# Designing a minibinder against a phosphotyrosine phosphatase domain

A tryptophan, with its broad indole ring, is the landmark of this site on a phosphotyrosine protein phosphatase I domain-containing protein from Actinomycetota. It sits on a helix beside an acidic loop, and a 64-residue binder meets this surface with two helices. All structures and binding outcomes here are computed, not measured.

Target sequence: MGRILLVCTGNICRSPMAEAFVRHELDQRGIGGISVESSGVSGWQDSPPTSEAADVLREYGLDVSEHRARRLDRTMVESAELVVGLSAEHRDAVADLVPQAATRTFTLKELVHLLEVAAAEPTDGDPERTLRSSVRAAAARRESDPSFRLRDEDVADPVGLGIETYRAAAWEIEDLSRRMVAGLFPDVDRVRAIREEGLQGGRSNDRLREEGETG

Starting binder sequence: MTEREAAARYYRESLEVAAENGVSTQEELGYFGDFMEEARRTGDDDEAFQRLIAALRRLRERRR

Predicted complex (target, then binder):
């Protein structure tokens, strides 16, 4: 059983949204054997999601009424193959709590970017092994380019700003979650395209973007 | 085309402009909320969006 842990501050808005969207996308792709959970660095144990977050998720047909906030602890981090923070602060808090988890802890935006440029092994139908392989590839890509930085890798917190900002946050989290799942569990054509770009990376900057996306 | 899909394109575009101008995503979200409120009130999405974009670019100038 592979485990993905989403982390924000309170575990009442952003990370319950991400949990719901990631779980939904896994279900839509028929990917079993992966559990998705969430927690908050300062999580208010047993608090429900904000009413705005729940309302907006219902617009997507998702029900999080059973979600209860949990405070992040070492056991959650240690048992997860992948930890995803909604902001750099959340990623750093995870690494402070469990330093050896740093190599498998990313922000959501960072991870999506790394997965979209990293080569991963084609899956053999074992989701947990595929998850670990994808996480290793993303970590290796991050390590190989120490100058890599997104200008702002945070998903903004809509709490206190009004329902339209929750809709914006939900849209962004949905988009990133779908892209994250696609990158973590790549199909054969995507892996081939990434590898062809990687093999040409040392010389491809000057001309030839080969498009090997033949179906 | 749904209103959600149209609003999503506006947010994606405004995030790109914010990034280009060194505006944090948290700060941009506040401006985006104001844009959505204005667009709903006036019914003129394009004018409201242009004001959002101008505001984001003006923030870069103040920060130098």
């Amino acid at each position: 059983m592979g485990r993905i842990l989403l982390v924000c501050t309170g575990n009442i808005c952003r990370s319950p949204m991400a949990e719901a969207f990631v779980r939904h996308e896994l279900d839509q792709r028929g990917i079993g054997g992966i559990s998705v959970e969430s927690s908050g660095v300062s999580g208010w144990q047993d608090s429900p999601p904000t009413s705005e977050a729940a309302d907006v998720l219902r617009e997507y047909g998702l029900d999080v009424s059973e979600h209860r906030a949990r405070r992040l602890d070492r056991t959650m981090v240690e048992s997860a193959e992948l930890v995803v923070g909604l902001s750099a602060e959340h990623r750093d808090a995870v690494a402070d709590l469990v330093p050896q988890a740093a190599t498998r802890t990313f922000t959501l935006k960072e991870l999506v970017h790394l997965l979209e440029v990293a080569a991963a092994e084609p899956t053999d139908g074992d989701p947990e092994r595929t998850l670990r392989s994808s996480v290793r590839a993303a970590a290796a890509r991050r390590e190989s380019d120490p100058s890599f930085r997104l200008r702002d890798e945070d998903v903004a917190d809509p709490v206190g700003l009004g329902i339209e900002t929750y809709r914006a946050a939900a849209w962004e989290i949905e988009d990133l979650s779908r892209r994250m799942v696609a990158g973590l569990f790549p199909d054969v054509d995507r892996v081939r395209a990434i590898r062809e770009e990687g093999l040409q990376g040392g010389r491809s900057n000057d001309r030839l973007r080969e498009e090997g996306e033949t179906g | 085309m749904t209103e959600r899909e149209a609003a999503a394109r506006y947010y994606r575009e405004s995030l790109e402009v914010a990034a280009e101008n060194g505006v944090s995503t948290q700060e941009e979200l506040g401006y985006f909320g104001d844009f959505m409120e204005e667009a709903r009130r006036t019914g003129d999405d394009d004018e409201a969006f242009q004001r959002l974009i101008a505001a984001l670019r003006r923030l870069r100038e103040r920060r130098r």

On the binder's first helix, R4 rests against target Y60, A8 and R12 against the tryptophan, W171, and Y11 against target A168, W171 and E172. On the second, T25, Q26 and L29 meet the target loop running from D152 to L161, F32 touches target A168, and M36 and R40 reach target E164.

Substitutions always refer to the binder. Each mutant is built on and compared with the reference, the best design up to that point.

## 1. R12I + Q26H

In simulations of the complex, the R12I + Q26H mutant is predicted to bind far less favorably than the reference. Binder R12 lies against target W171, while Q26 hydrogen-bonds to the backbone of target D157. The mutant has no reliable docked position. Isoleucine lacks arginine's reach, and histidine may misplace the hydrogen bond, but the two effects cannot be separated. Both are discarded.

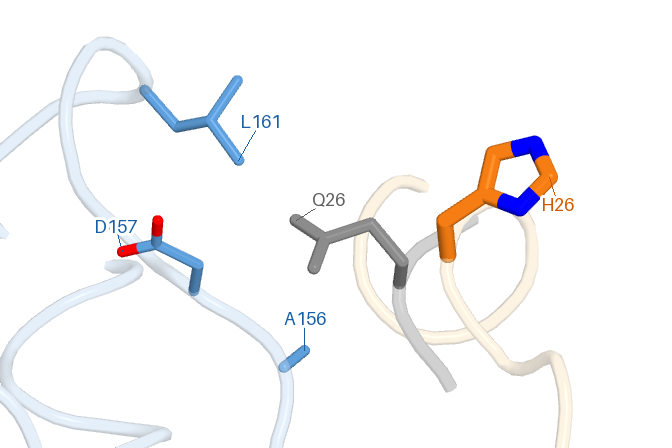
Q26H near target A156, D157 and L161, with the mutant overlaid on the earlier pose, the old side chain gray, the new one orange and target residues blue. Throughout, dashed lines are the polar contacts of just the one model drawn; the text goes by what most predictions agree on, which may be fewer bonds.

## 2. Q26K

With the reference as the baseline, Q26K sharply lowers predicted affinity. This change alone leaves the model unable to place the binder with confidence. A lysine might seem a good partner for target D157, but glutamine bonds to that residue's backbone, so the length and geometry of the amide probably matter more than charge. Q26 stays.

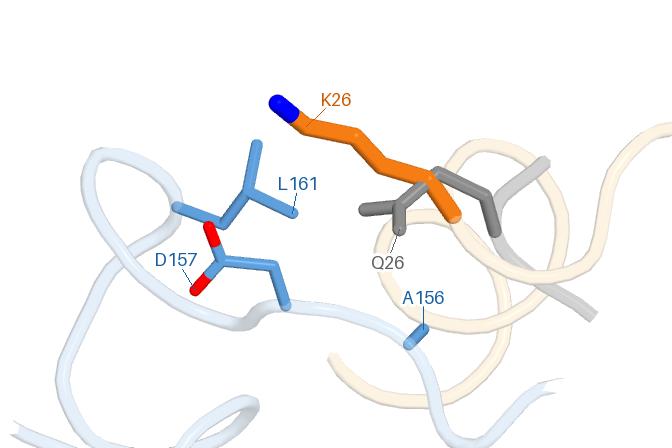
Q26K overlaid on the earlier pose, beside target A156, D157 and L161.

## 3. E20D

Once E20D is in the sequence, affinity is expected to be higher. The glutamate, on the first helix, makes no lasting contact, whereas aspartate forms a salt bridge with target R151. The charge is the same, so the shorter, less flexible side chain presumably holds its carboxylate in a better place. This mutant becomes the reference.

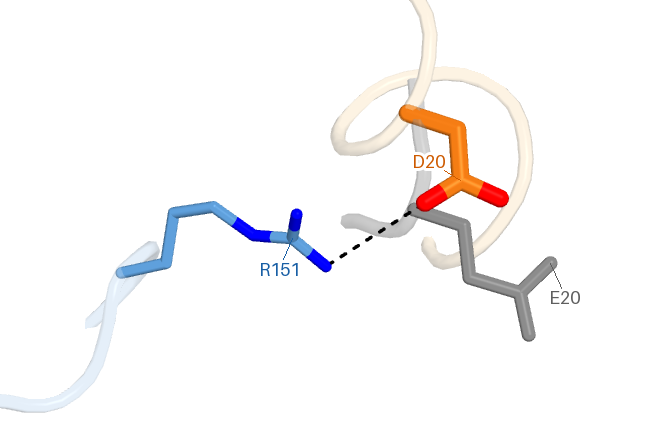
E20D with target R151.

## 4. T25P + E28N

The T25P + E28N mutant is predicted to bind more tightly than the reference. In the current model, binder T25 hydrogen-bonds to target D152 and touches A156; proline simply rests against D152. Position 28 has no persistent contact in either form.

The contacts do not explain the gain. Proline may steady the start of the second helix, or removing a negative charge may ease the approach to an acidic surface. Both substitutions are carried forward.

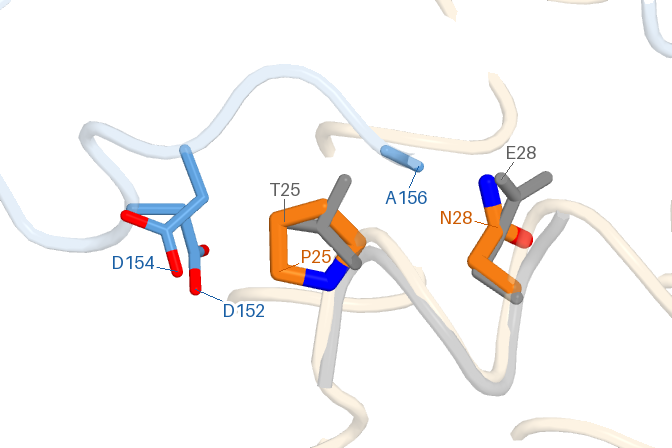
T25P + E28N, with target D152, D154 and A156.

## 5. Y11K + S24R

Once Y11K + S24R is introduced, the modeled interaction weakens greatly, and no dependable pose remains. Binder Y11 spreads its ring over target A168, W171 and E172, while S24, in the loop between the helices, makes no regular contact. Losing the aromatic surface is the likelier cause, although the new arginine could contribute. Neither is kept.

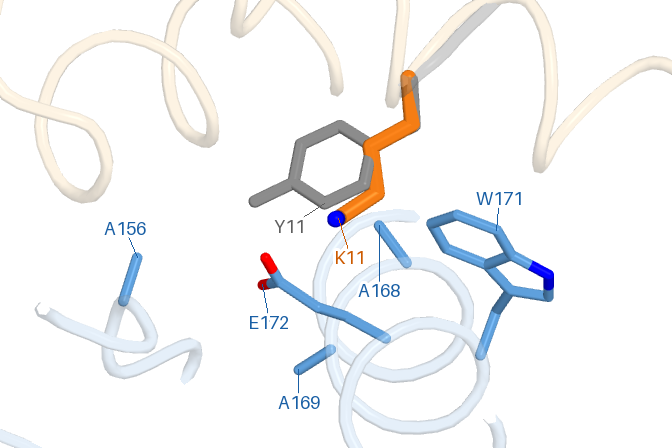
Y11K overlaid on the earlier pose, with target A168, W171 and E172.

## 6. R4Q + S24Y

In simulations, R4Q + S24Y is computed to bind much less favorably than the reference. Binder R4 lies along target Y60 and hydrogen-bonds to the backbone of target E59. The mutant's placement is uncertain. Glutamine may be too short to replace arginine, or tyrosine may disturb the binder's loop. This mutant and the previous one both enlarge S24, so that position remains a suspect. The reference stands.

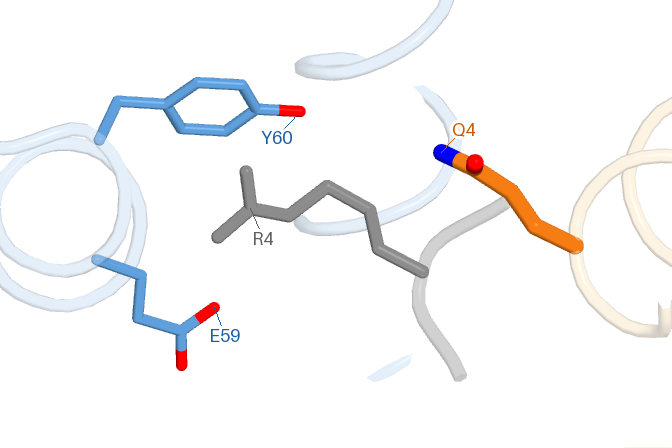
R4Q overlaid on the earlier pose, near target E59 and Y60.

## 7. A8K

Relative to the reference, A8K leaves predicted affinity about at baseline. Lysine contacts target W171 as alanine does, plausibly through its hydrocarbon stem. Binder R4 loses its hydrogen bond to target E59, which suggests that this bond is dispensable or its loss is offset. A8 is retained.

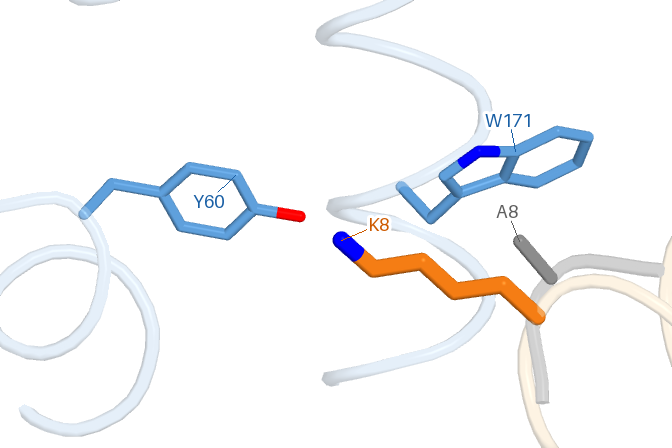
A8K beside target Y60 and W171.

## 8. L15R + L29V

With L15R + L29V in the sequence, expected affinity is far lower. Binder L15 only grazes target E172. Arginine forms salt bridges with target D152 and E172, but also comes close to the positive charge of target K109. On the second helix, L29 nestles among target A156, P158, L161 and T165, and valine keeps only A156 and T165.

Charge repulsion, poorer filling or both may be responsible. New salt bridges do not guarantee a gain, and the pair is dropped.

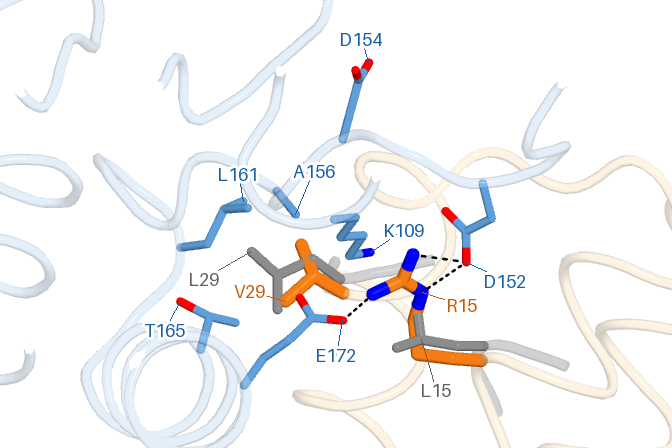
L15R + L29V among target K109, D152, A156, L161, T165 and E172.

## 9. A8E + L29F

The A8E + L29F mutant is expected to bind far less tightly than the reference. Glutamate still touches target W171. Phenylalanine keeps leucine's partners and adds target D157, A168 and A169. Elsewhere, binder R4 loses its bond to target E59, and Y11 parts from target E172.

The larger ring may wedge the binder out of position, or the added acid may be unwelcome on an acidic surface. Both are rejected despite the wider contact.

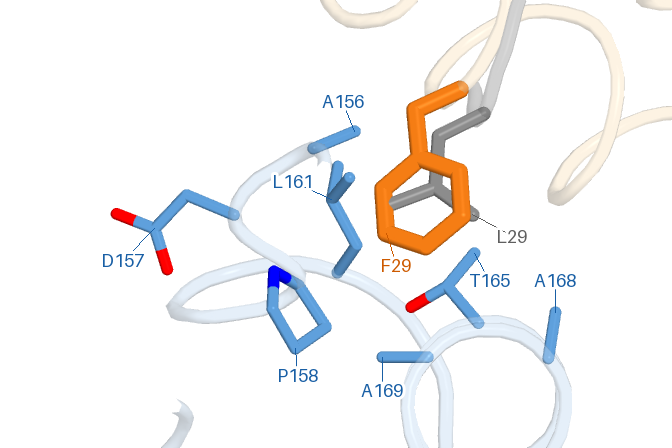
L29F with target A156, D157, P158, L161, T165, A168 and A169.

## 10. D20E + G33T

Once D20E + G33T is introduced, the predicted interaction weakens. Restoring glutamate removes the salt bridge to target R151, while threonine, like glycine, only brushes target T165. The loss mirrors the gain from E20D, which points to position 20 without clearing T33. D20 and G33 remain.

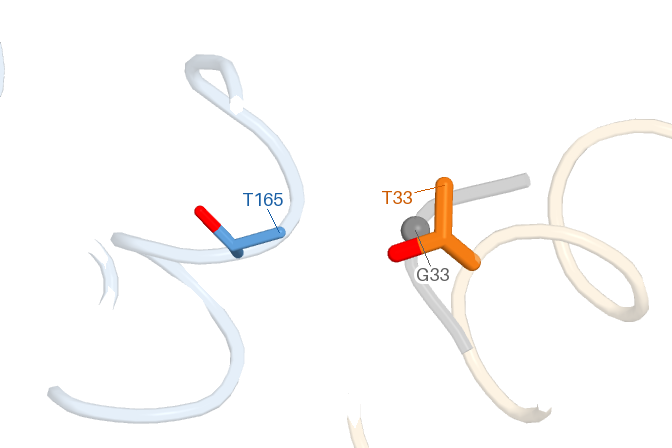
G33T next to target T165.

## 11. A7G

In the simulated complex, the A7G mutant is predicted to bind more favorably than the reference. Alanine at this first-helix position makes no sustained contact, and glycine only just reaches target W171. However, binder M36 on the second helix now settles against W171 too. Removing a methyl group may let the helices close around the indole, outweighing glycine's usual cost to helix stability. This mutant is the new reference.

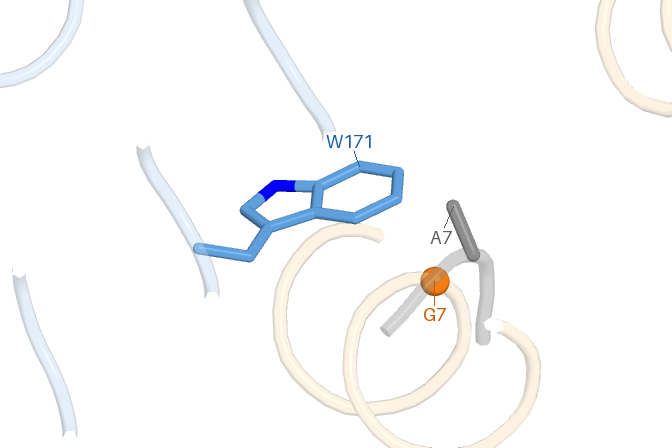
A7G beside target W171.

## 12. Y11N

Compared with the reference, Y11N greatly lowers predicted affinity. Binder Y11 now covers target A168 and E172, and with asparagine no convincing complex emerges. This single substitution supports the inference from Y11K: the position seems to need a broad ring, which neither polar replacement supplies. Y11 stays.

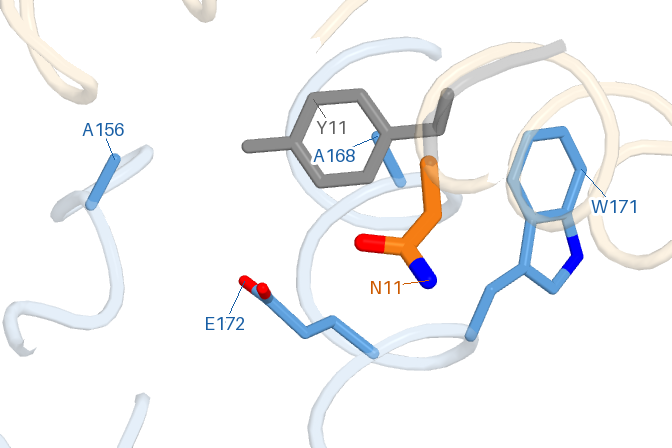
Y11N overlaid on the earlier pose, with target A156, A168, W171 and E172.

## 13. R12Y + L29Q

With R12Y + L29Q in place, affinity is expected to be much lower, and the binding pose is unresolved. Binder R12 no longer has a steady partner in the reference, whereas L29 still fills the patch formed by target A156, P158, L161 and T165. A polar amide in this largely nonpolar patch is the more likely problem, though the tyrosine is not ruled out. Neither is adopted.

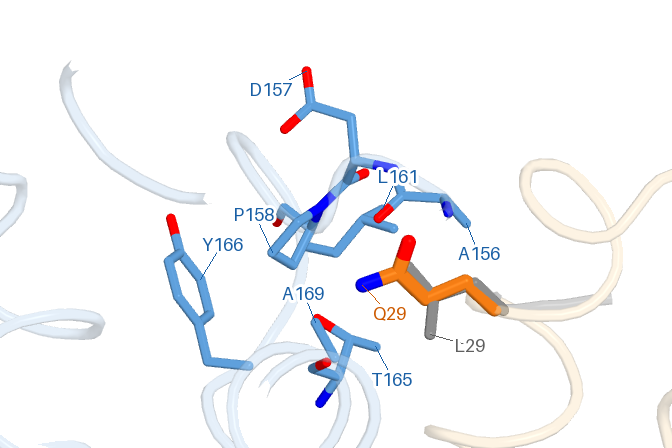
L29Q overlaid on the earlier pose, near target A156, P158, L161 and T165.

## 14. L29I

The L29I mutant is predicted to bind about as well as the reference. Isoleucine keeps target A156 and T165, gives up P158 and L161, and gains A168. Valine loses the same partners, so their loss alone is unlikely to explain mutant 8. A nonpolar side chain of leucine's size appears to matter more than its exact shape. L29 is retained.

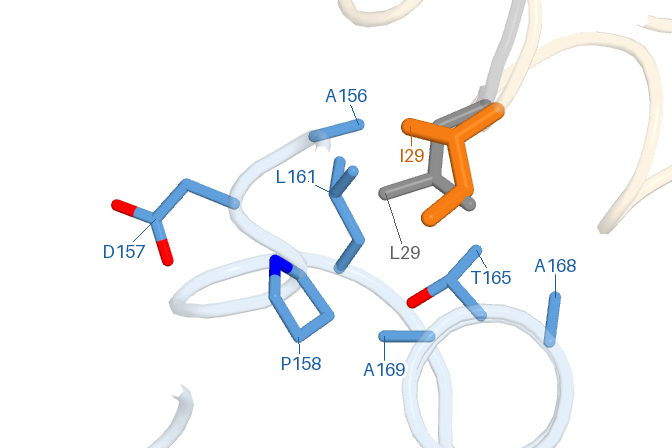
L29I with target A156, P158, L161, T165 and A168.

## 15. P25T

Once P25T is introduced, the modeled interaction persists essentially unaltered. Threonine trades proline's contact with target D152 for a hydrogen bond to that residue and a contact with A156. The two arrangements appear equivalent here, hinting that E28N contributed to the gain in mutant 4, although the binder has since acquired G7. P25 stays.

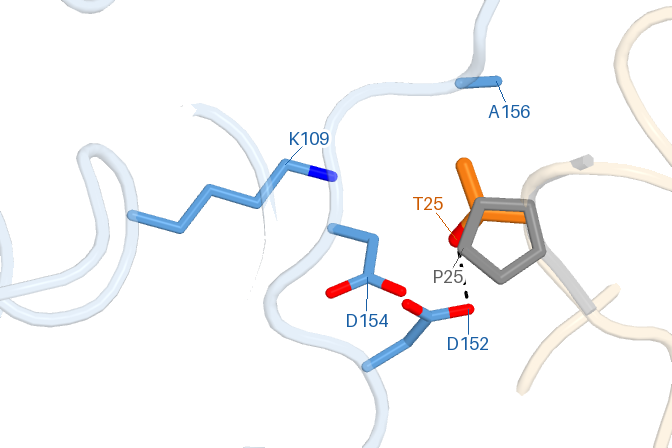
P25T near target K109, D152, D154 and A156.

## 16. A6R + G30P

In simulations, A6R + G30P is predicted to bind more favorably than the reference. Position 6 makes no stable contact before or after. At position 30, proline rests against target L161, which glycine does not engage.

Proline often disrupts a helix, but here its ring offers nonpolar surface beside L29. That contact is a plausible source of the gain, though arginine could help through overall charge. Both enter the reference.

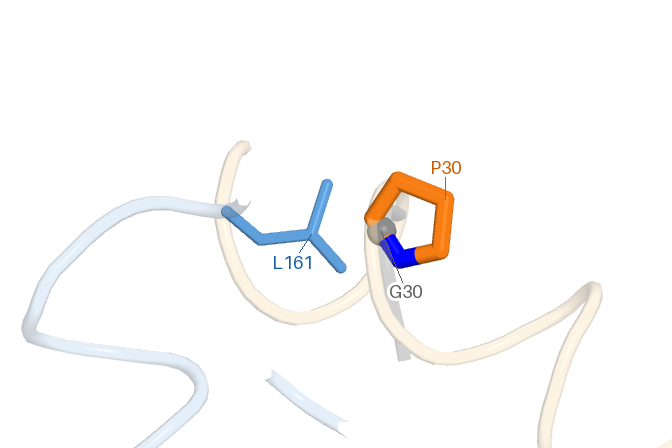
G30P beside target L161.

## 17. E16R

Against the new reference, E16R keeps predicted affinity near baseline. Glutamate has no consistent partner, and arginine merely skims target R151. This first-helix position seems too peripheral for a charge reversal to matter, and E16 is kept.

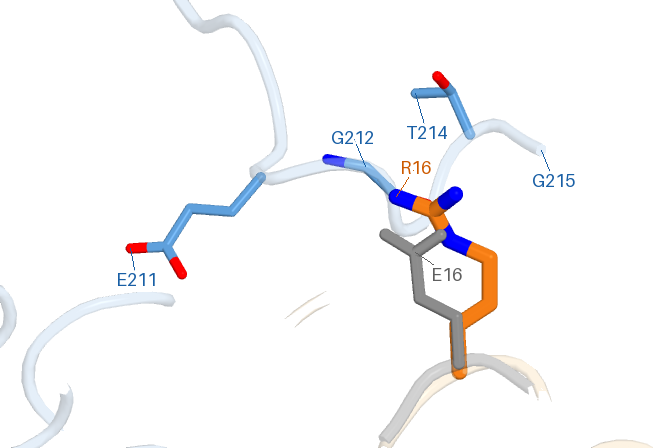
E16R with target E211, G212, T214 and G215.

## 18. Q26R

Once Q26R is in the sequence, expected affinity is lower. Glutamine lies against target A156 and D157 and hydrogen-bonds to the D157 backbone. Arginine loses the bond and makes only glancing contact with both. As with lysine, a long cationic side chain appears a poor replacement for a well-placed amide. Q26 is retained.

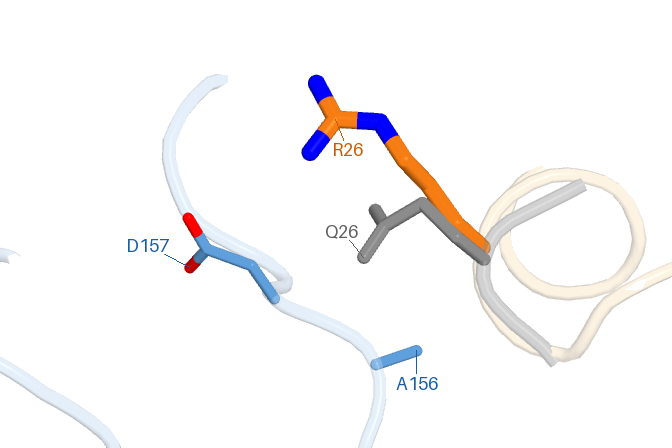
Q26R beside target A156 and D157.

## The final design

The best design is mutant 16, which carries A6R + A7G + E20D + T25P + E28N + G30P. It is predicted to bind far better than the starting binder, with a confidently modeled interface.

Final binder sequence: MTERERGARYYRESLEVAADNGVSPQENLPYFGDFMEEARRTGDDDEAFQRLIAALRRLRERRR

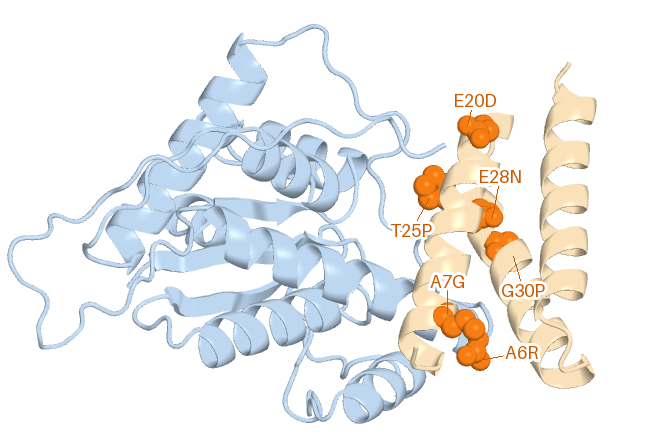
The final complex, with the target pale blue, the binder pale orange and side chains that differ from the start as orange spheres.

## What this target wants

Along the target helix, the predictions favor an aromatic ring at binder position 11, over target A168 and E172. Binder R4, A8, F32 and M36 surround target W171, helped by glycine at position 7. Binder R40 pairs with target E164 despite lying near target R167, though F32, M36 and R40 are untested by substitution.

Along the target loop, they favor a short acid at binder position 20 for target R151, glutamine at 26 for the backbone of target D157, and leucine or isoleucine at 29. Proline at 30, introduced together with R6, adds contact with target L161. Position 25 accepts proline or threonine.

The predictions argue most clearly against asparagine at binder position 11 and positive charge at 26. Paired substitutions also suggest caution with enlarging S24, shortening R4, placing arginine near target K109, or changing the size or polarity of L29. Although the site is acidic, the modeled interface rewards fit more consistently than added positive charge.